# Design review: a minibinder for a Pseudomonas DUF1987 protein

The target was a DUF1987 domain-containing protein from Pseudomonas.

Target sequence: MDNFYIDATATSPEVDFRFDQHLLSIKGESYPENAAAFYAPIVQQLRGFLESCKEVRITTNIALAYFNSSSTKMLFSIFDALDRSAQAGNHIEVNWYHDEEDETIFEFGEELKADFTSIIFNDHPITT

Starting binder: GLKVLKDDDRKMFVKAPRLPAGADVTAEVTILGETFEVSAEAEDLGRYAFLELDKDDYDALEEDEYDITVRLEFRSDGRRYTAEAPSKMRVRR

The two are predicted to dock like this:
């Protein structure tokens, strides 16, 4: 499966899925005008990759400085796909990066951790 | 209970732990004592819903920050459930 890359824009994050390295990344800010259209191919690529994985270690790095309600909906779909893969026997690690002073993003990460219990969720407060 | 996880503009993403996957759900928001029916779509993964206030109702509001009440109603296992939570809505132009 070929690696998958989307360059960041002013309103949408960089997506860097290095499937050959089992290393997935979403970074930047997310408030695209049409979140469903932006994230549909991303979710499709992720699901296709995860379905081909058997007892594989996968690392996902998420560093979103901002995301709106429509992006939040899509983020939960991404985490659901990762969690289902973990339930199927893959080792799924998620690294959640946020400004250490941003309690809203931290608290949101705690919601993800509480709902998607089969993944290994690592919180990463950072200084900016 | 009902928890508003994210809100911006006239859109909200909410968690309702008893909401079945893909269930028929109805929703209302109360703003300044007046109740508005809002569109509601239960997520395929269950427990979450995406809500949106009609554009005309939103545009009729003055720019301000409002204390609102969000209410969901749905059926699960033959029973009717209602859940509500306070939230805020910022109207901007």
């Amino acid at each position: 499966m070929d690696n998958f890359y989307i360059d960041a824009t002013a309103t949408s994050p960089e997506v860097d899925f290095r499937f050959d390295q089992h290393l997935l990344s979403i970074k930047g800010e997310s408030y695209p005008e049409n979140a469903a259209a932006f994230y549909a191919p991303i979710v499709q690529q992720l699901r296709g990759f995860l379905e081909s994985c058997k007892e594989v270690r996968i690392t996902t790095n998420i560093a979103l400085a901002y995301f709106n309600s429509s992006s939040t909906k899509m983020l939960f779909s991404i985490f659901d796909a990762l969690d289902r893969s973990a339930q199927a026997g893959n080792h799924i690690e998620v690294n959640w990066y946020h400004d250490e002073e941003d309690e809203t993003i931290f608290e949101f990460g705690e919601e993800l951790k509480a709902d998607f219990t089969s993944i290994i969720f690592n919180d990463h407060p950072i200084t900016t | 209970g009902l928890k508003v996880l994210k809100d911006d503009d006239r859109k909200m993403f909410v968690k309702a732990p008893r909401l079945p996957a893909g269930a028929d759900v109805t929703a209302e928001v109360t703003i300044l004592g007046e109740t508005f029916e809002v569109s509601a779509e239960a997520e395929d993964l269950g427990r979450y819903a995406f809500l949106e206030l009609d554009k005309d109702d939103y545009d009729a509001l003055e720019e301000d920050e409002y204390d609102i009440t969000v209410r969901l109603e749905f059926r699960s296992d033959g029973r009717r459930y209602t859940a509500e939570a306070p939230s805020k809505m910022r109207v901007r132009r």

Every structure described here, and every gain or loss in binding, was computed rather than measured.

## The first strand and the acidic patch

The first variant combined L5M+K6Q+E41Y+L45A. In the starting binder, Leu5 lay against the target's Phe76 and Glu111, and Lys6 met target residues Phe67, Asn68, Ser69 and Thr72. The binder's Glu41 formed a salt bridge with the target's Lys73, while Leu45 rested on the target's Phe76 and Asp80. Predicted binding was much weaker than for the start. No reliable bound arrangement emerged, and the loss could not be assigned to any one substitution.

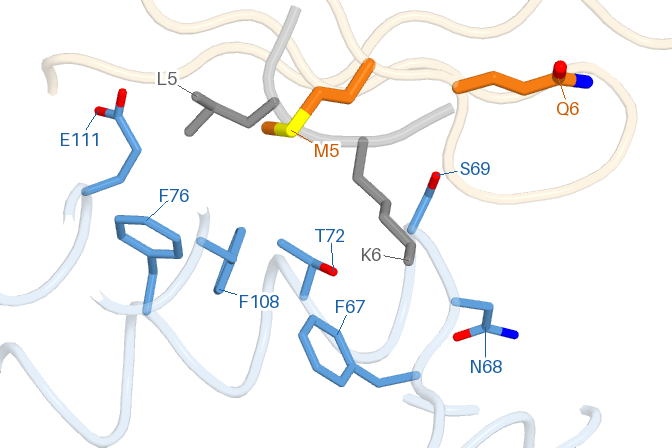
K6Q and L5M laid onto the earlier pose near target residues Phe67, Ser69, Phe76 and Glu111, with old side chains gray, new ones orange and target residues blue. Each close-up shows one of several predicted models, with close polar atoms joined by dashes; the text counts only contacts that most of the models share.

L5F changed only the leucine touching the target's Phe76 and Glu111. This variant was expected to be a weaker binder than the start, and its placement was uncertain. A rigid aromatic ring may have been too bulky for the space.

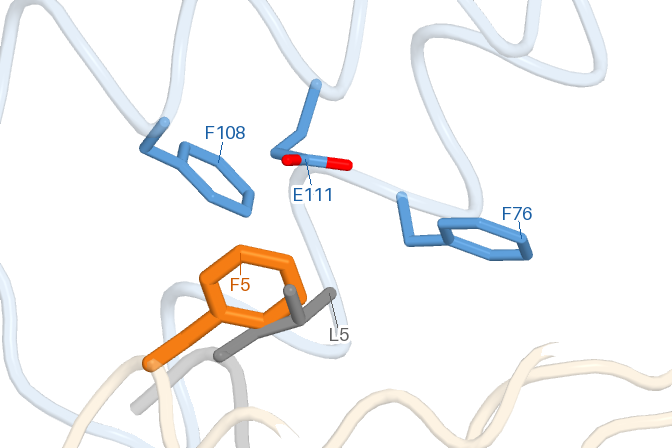
L5F with target residues Phe76, Phe108 and Glu111.

K15Y replaced a second-strand lysine that made salt bridges to the target's Glu111 and Asp115. The substitution was predicted to be very harmful, with no dependable pose. Tyrosine has no positive charge, so the pairing with this acidic patch was probably lost.

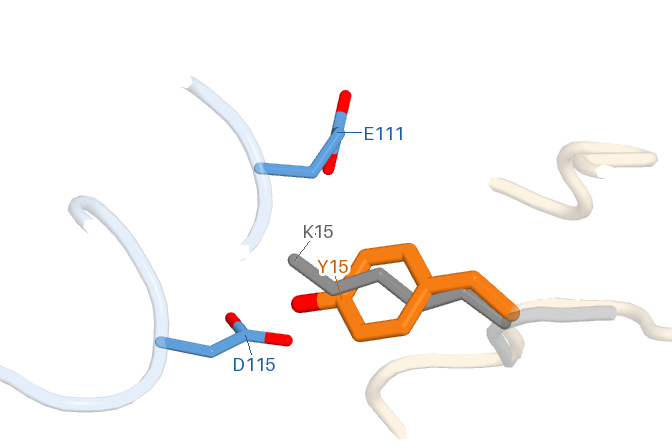
K15Y laid onto the earlier pose, with target residues Glu111 and Asp115.

K6Q was then tested alone. The binder's Lys6 had hydrogen-bonded to the backbone of the target's Phe67, bonded through its own backbone to Ser69, and leaned on Asn68, Ser69 and Thr72. Predicted binding was stronger, making this the running best. Gln6 kept the Phe67 bond and the packing on Ser69, and added a hydrogen bond to Thr72. A neutral amide, able to both donate and accept hydrogen bonds, may have suited this uncharged polar site. Elsewhere, the binder's Arg47 gained a salt bridge to the target's Asp115, while its Lys3 and Asp8 each gave up a contact.

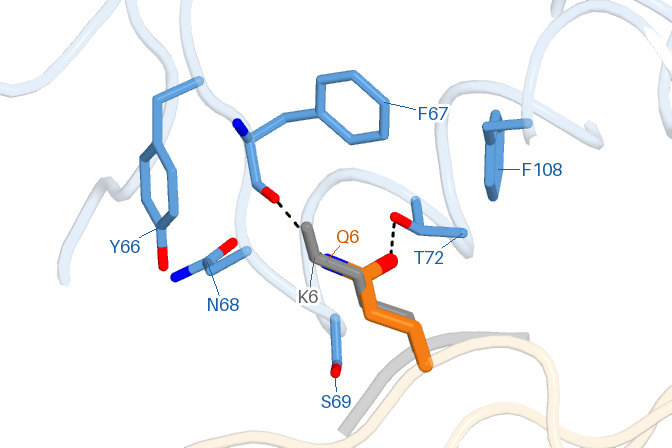
K6Q with target residues including Phe67, Asn68, Ser69 and Thr72.

## Around the target's Ser69, Lys73 and Phe76

D7L altered a first-strand aspartate that only grazed the target's Ser69. The variant was expected to be a weaker binder than the running best and could not be placed with confidence. So faint a contact did not explain the loss, though a greasy side chain may have been unwelcome at this polar edge.

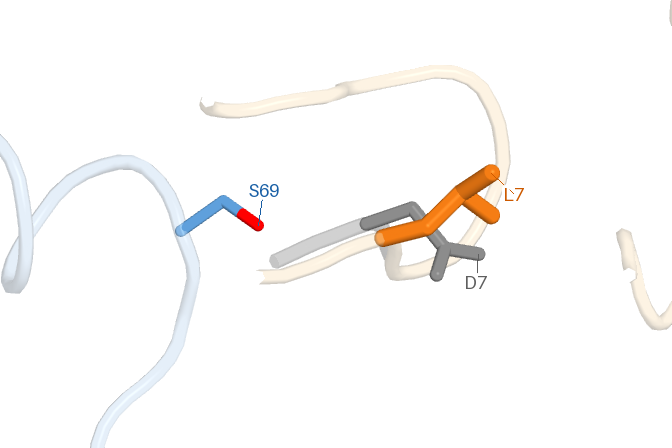
D7L with the target's Ser69.

Y48A cut back a sixth-strand tyrosine that lay against the target's Phe76 and Asp115 and hydrogen-bonded to the latter. Predicted binding was far weaker, and no convincing complex formed. Alanine offers neither ring nor hydroxyl, so it probably gave up both the packing and the polar link.

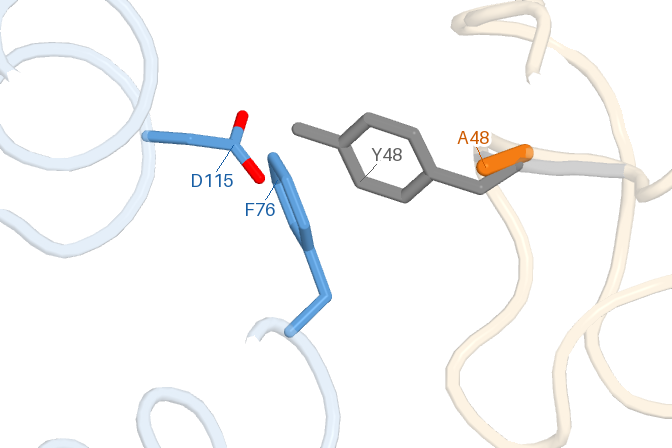
Y48A laid onto the earlier pose, with target residues Phe76 and Asp115.

D7S returned to the aspartate at the fringe of the target's Ser69. This substitution was predicted to be helpful and joined K6Q in the running best. Ser7 touched Ser69 just as lightly, so contacts did not account for the gain. Taken with D7L, the result suggested that a small polar side chain mattered more than simply removing the charge.

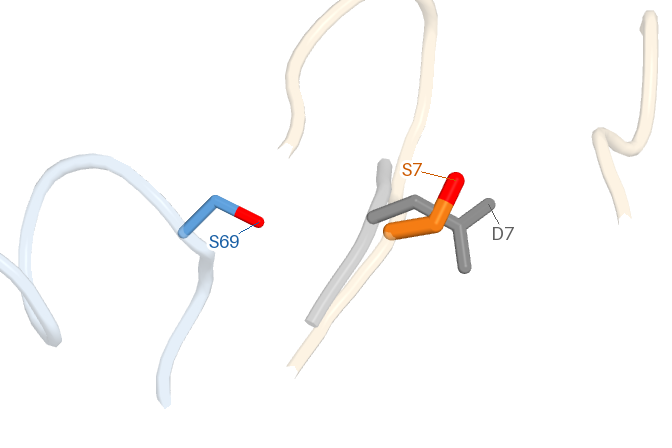
D7S with the target's Ser69.

In E43A, the residue replaced was a loop glutamate that lay along the target's Lys73 and formed a salt bridge with it. The variant was expected to be a much weaker binder, and its pose was unreliable. Losing the carboxylate likely deprived Lys73 of an important charge partner, even with the binder's Glu41 still present.

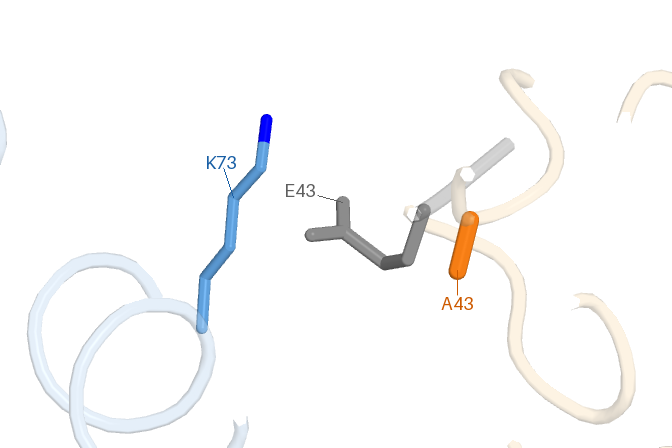
E43A with the target's Lys73.

M12S shortened a second-strand methionine that just brushed the target's Ser69. Predicted binding was weaker than for the running best. Ser12 kept that marginal contact, and the binder's Lys3 regained its packing on the target's Glu111, so the interface offered no clear reason for the decline.

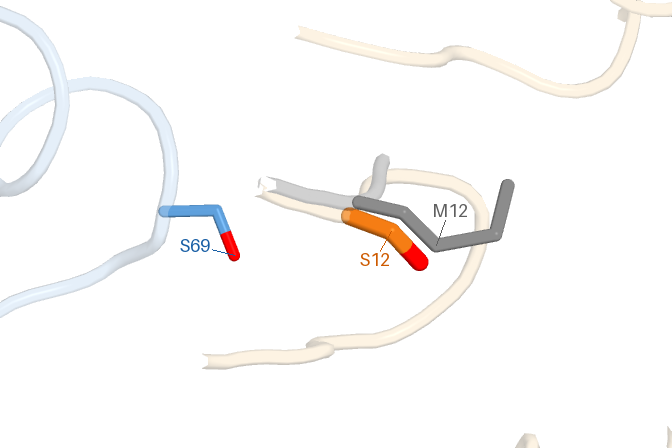
M12S with the target's Ser69.

F50W enlarged a sixth-strand phenylalanine that sat on the target's Ser69, Ser70 and Lys73. It was predicted to be very harmful, and the binder found no well-defined position. The larger indole ring probably did not fit against this stretch of helix.

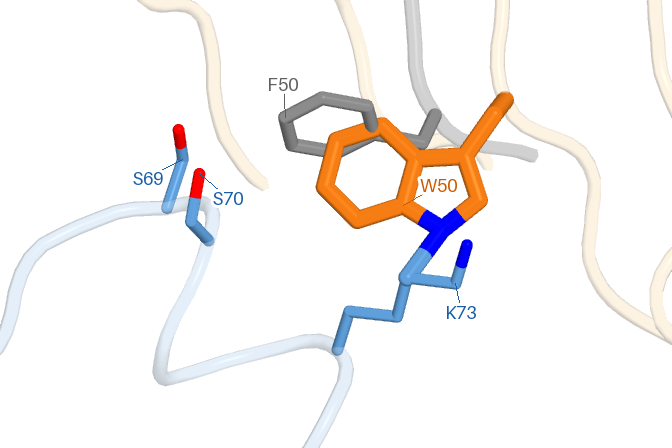
F50W with target residues Ser69, Ser70 and Lys73.

## The binder's loops and second strand

The next variant carried R10G+M12S+P20R+L45I. The binder's loop residues Arg10 and Pro20 had no lasting contact with the target, Met12 skimmed the target's Ser69, and Leu45 lay on the target's Phe76 and Asp80. The combination was expected to be a stronger binder, and all four substitutions entered the running best.

Ile45 kept the leucine's partners, while Gly10, Ser12 and Arg20 made no persistent contact. The binder's Gln6 now packed against the target's Asn68, and the backbones of Gln6 and Ser7 bonded to the target's Ser69. The salt bridge from binder Glu41 to target Lys73 disappeared. A closer fit along the first strand may have helped, but no single substitution could be credited, and M12S alone had been predicted to be harmful.

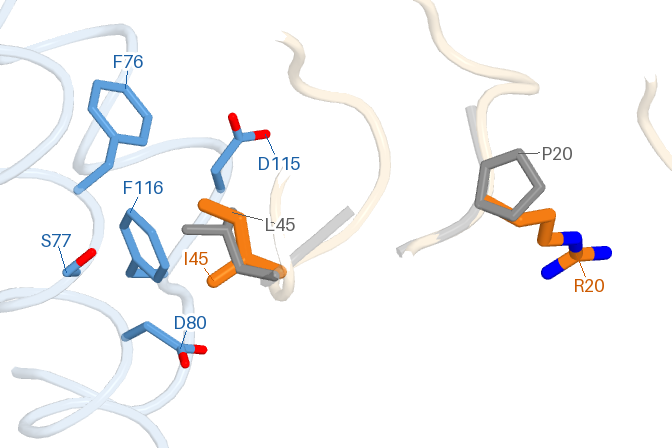
L45I and P20R with target residues including Phe76, Ser77, Asp80 and Asp115.

K15P revisited the lysine paired with the target's Glu111 and Asp115. Predicted binding was much weaker. Pro15 held no stable contact with the target, and proline may also have distorted the strand. Since tyrosine and proline both removed the positive charge, the missing salt bridges were the simplest shared explanation.

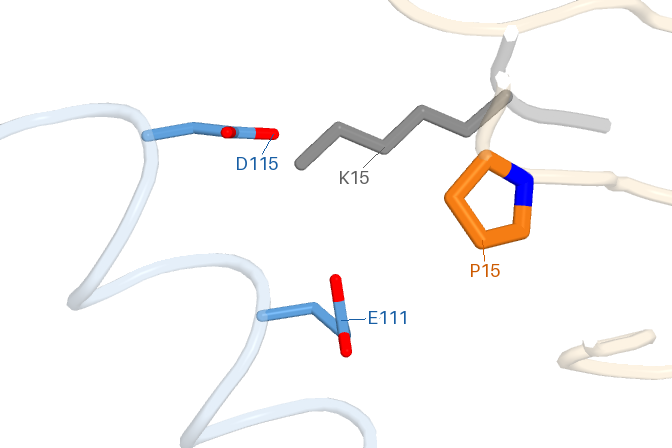
K15P with target residues Glu111 and Asp115.

R18E reversed the charge of a loop arginine that made no regular contact with the target. The change was predicted to be helpful and was carried forward. Glu18 also stayed clear of the interface, and the backbone bond from binder Ser7 to target Ser69 was lost. The contacts left this gain unexplained.

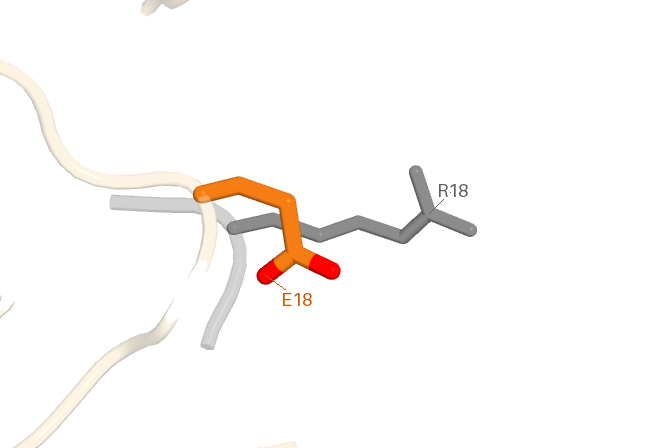
R18E, with no target residue close enough to be drawn.

## The sixth strand and the edges of the site

F50M put a flexible chain in place of the ring resting on the target's Ser69, Ser70 and Lys73. The variant was expected to be a weaker binder than the running best. Met50 still reached Ser69 and Lys73 but no longer Ser70, to which the binder's Lys11 now hydrogen-bonded. The target's Asp115 also lost its salt bridge with binder Arg47 and its packing with binder Tyr48. Together with F50W, this suggested that phenylalanine's size and flat shape matched the site.

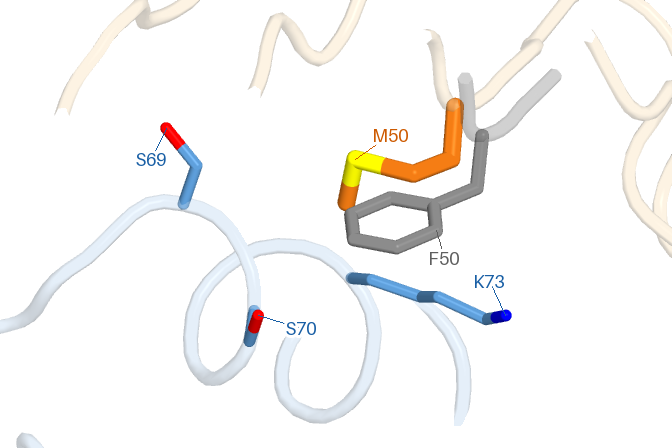
F50M with target residues Ser69, Ser70 and Lys73.

Y48L exchanged the tyrosine spanning the target's Phe76 and Asp115 for an aliphatic residue. Predicted binding was weaker. Leu48 packed on Phe76 but lost Asp115, and a new hydrogen bond from binder Lys11 to target Ser70 did not compensate. The loss was milder than with alanine, though on a different background, consistent with both the packing and the hydroxyl contributing.

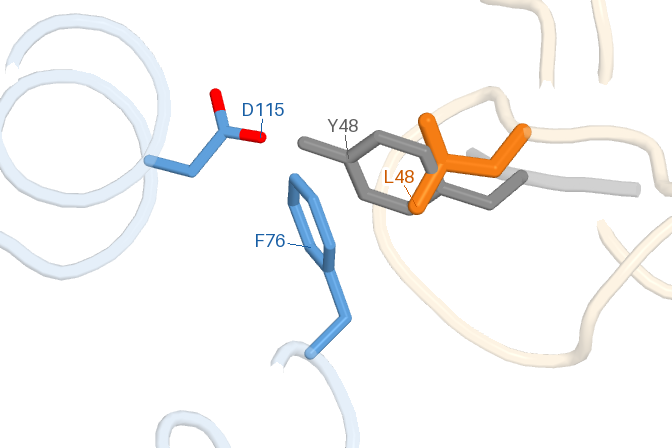
Y48L with target residues Phe76 and Asp115.

K11Y replaced a second-strand lysine in only glancing contact with the target's Ser69 and Ser70. It was predicted to be strongly harmful. Tyr11 merely brushed Ser69, a change too small to explain so large an effect.

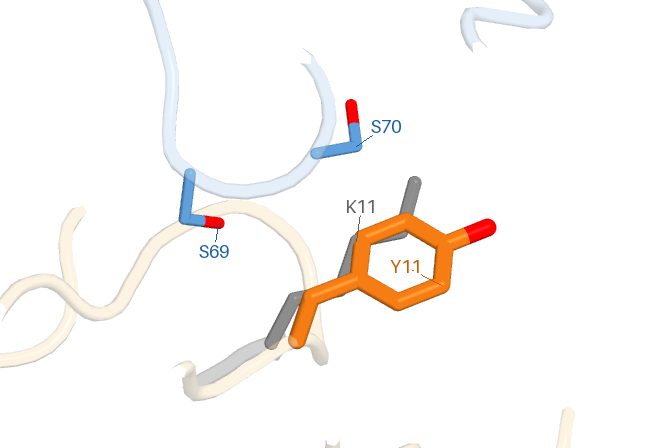
K11Y with target residues Ser69 and Ser70.

R47I changed the loop arginine that formed a salt bridge with the target's Asp115. Predicted binding was stronger, and the variant became the running best. Ile47 had no sustained contact with the target. The binder's Lys3 again packed on the target's Glu111, while its Tyr48 stopped packing on Asp115 but kept the hydrogen bond. The arginine's bridge may have been dispensable because the binder's Lys15 already paired with Asp115, though that did not explain the gain itself.

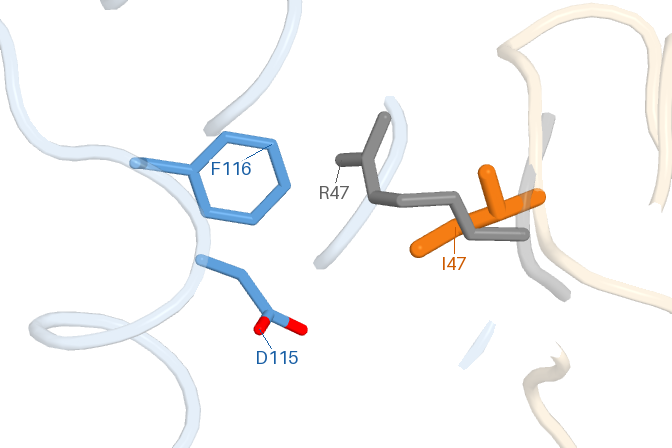
R47I with target residues Asp115 and Phe116.

## What the target favors

The overall best design carried K6Q+D7S+R10G+M12S+R18E+P20R+L45I+R47I. Its predicted binding was far stronger than that of the start, and its interface was modelled with confidence.

Final binder: GLKVLQSDDGKSFVKAPELRAGADVTAEVTILGETFEVSAEAEDIGIYAFLELDKDDYDALEEDEYDITVRLEFRSDGRRYTAEAPSKMRVRR

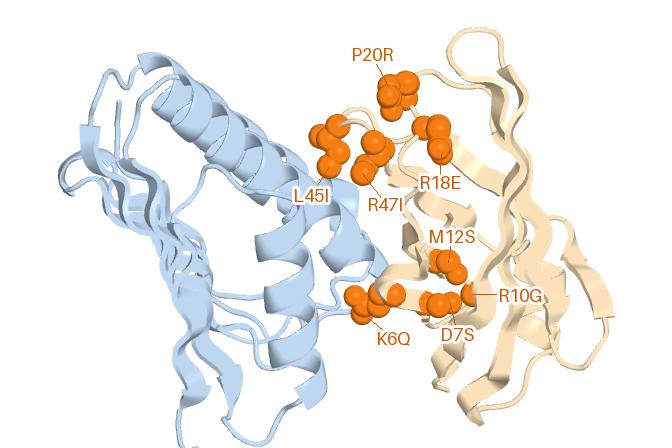
The whole final complex, with the target pale blue, the binder pale orange and the side chains that differ from the start as orange spheres.

The predictions favored hydrophobic cover for the target's Phe76, supplied by the binder's Leu5, Phe13, Ile45 and Tyr48. Shape mattered: leucine was preferred to phenylalanine at binder position 5, and phenylalanine to tryptophan or methionine at position 50, against the target's Ser70 and Lys73. At position 48 they favored tyrosine, which both packed on the target's Phe76 and hydrogen-bonded to its Asp115.

They also favored matched charges beside that patch: a positive side chain at binder position 15 for the target's Glu111 and Asp115, and a negative one at position 43 for the target's Lys73. Near the target's Phe67 to Thr72, the preference was for neutral polar residues, with glutamine at binder position 6 and serine at position 7. The binder's Lys3, Asp8 and Arg92 made polar links to the target's Glu111, Ser69 and Tyr66, respectively, but like Phe13 they were never varied.

The changes to avoid, on these predictions, were removing the charge at binder position 15 or 43, shrinking Tyr48, enlarging Leu5 or Phe50, and placing leucine at position 7 or tyrosine at position 11. Contacts alone were an incomplete guide, since the salt bridges from binder Glu41 and Arg47 both vanished in variants with stronger predicted binding.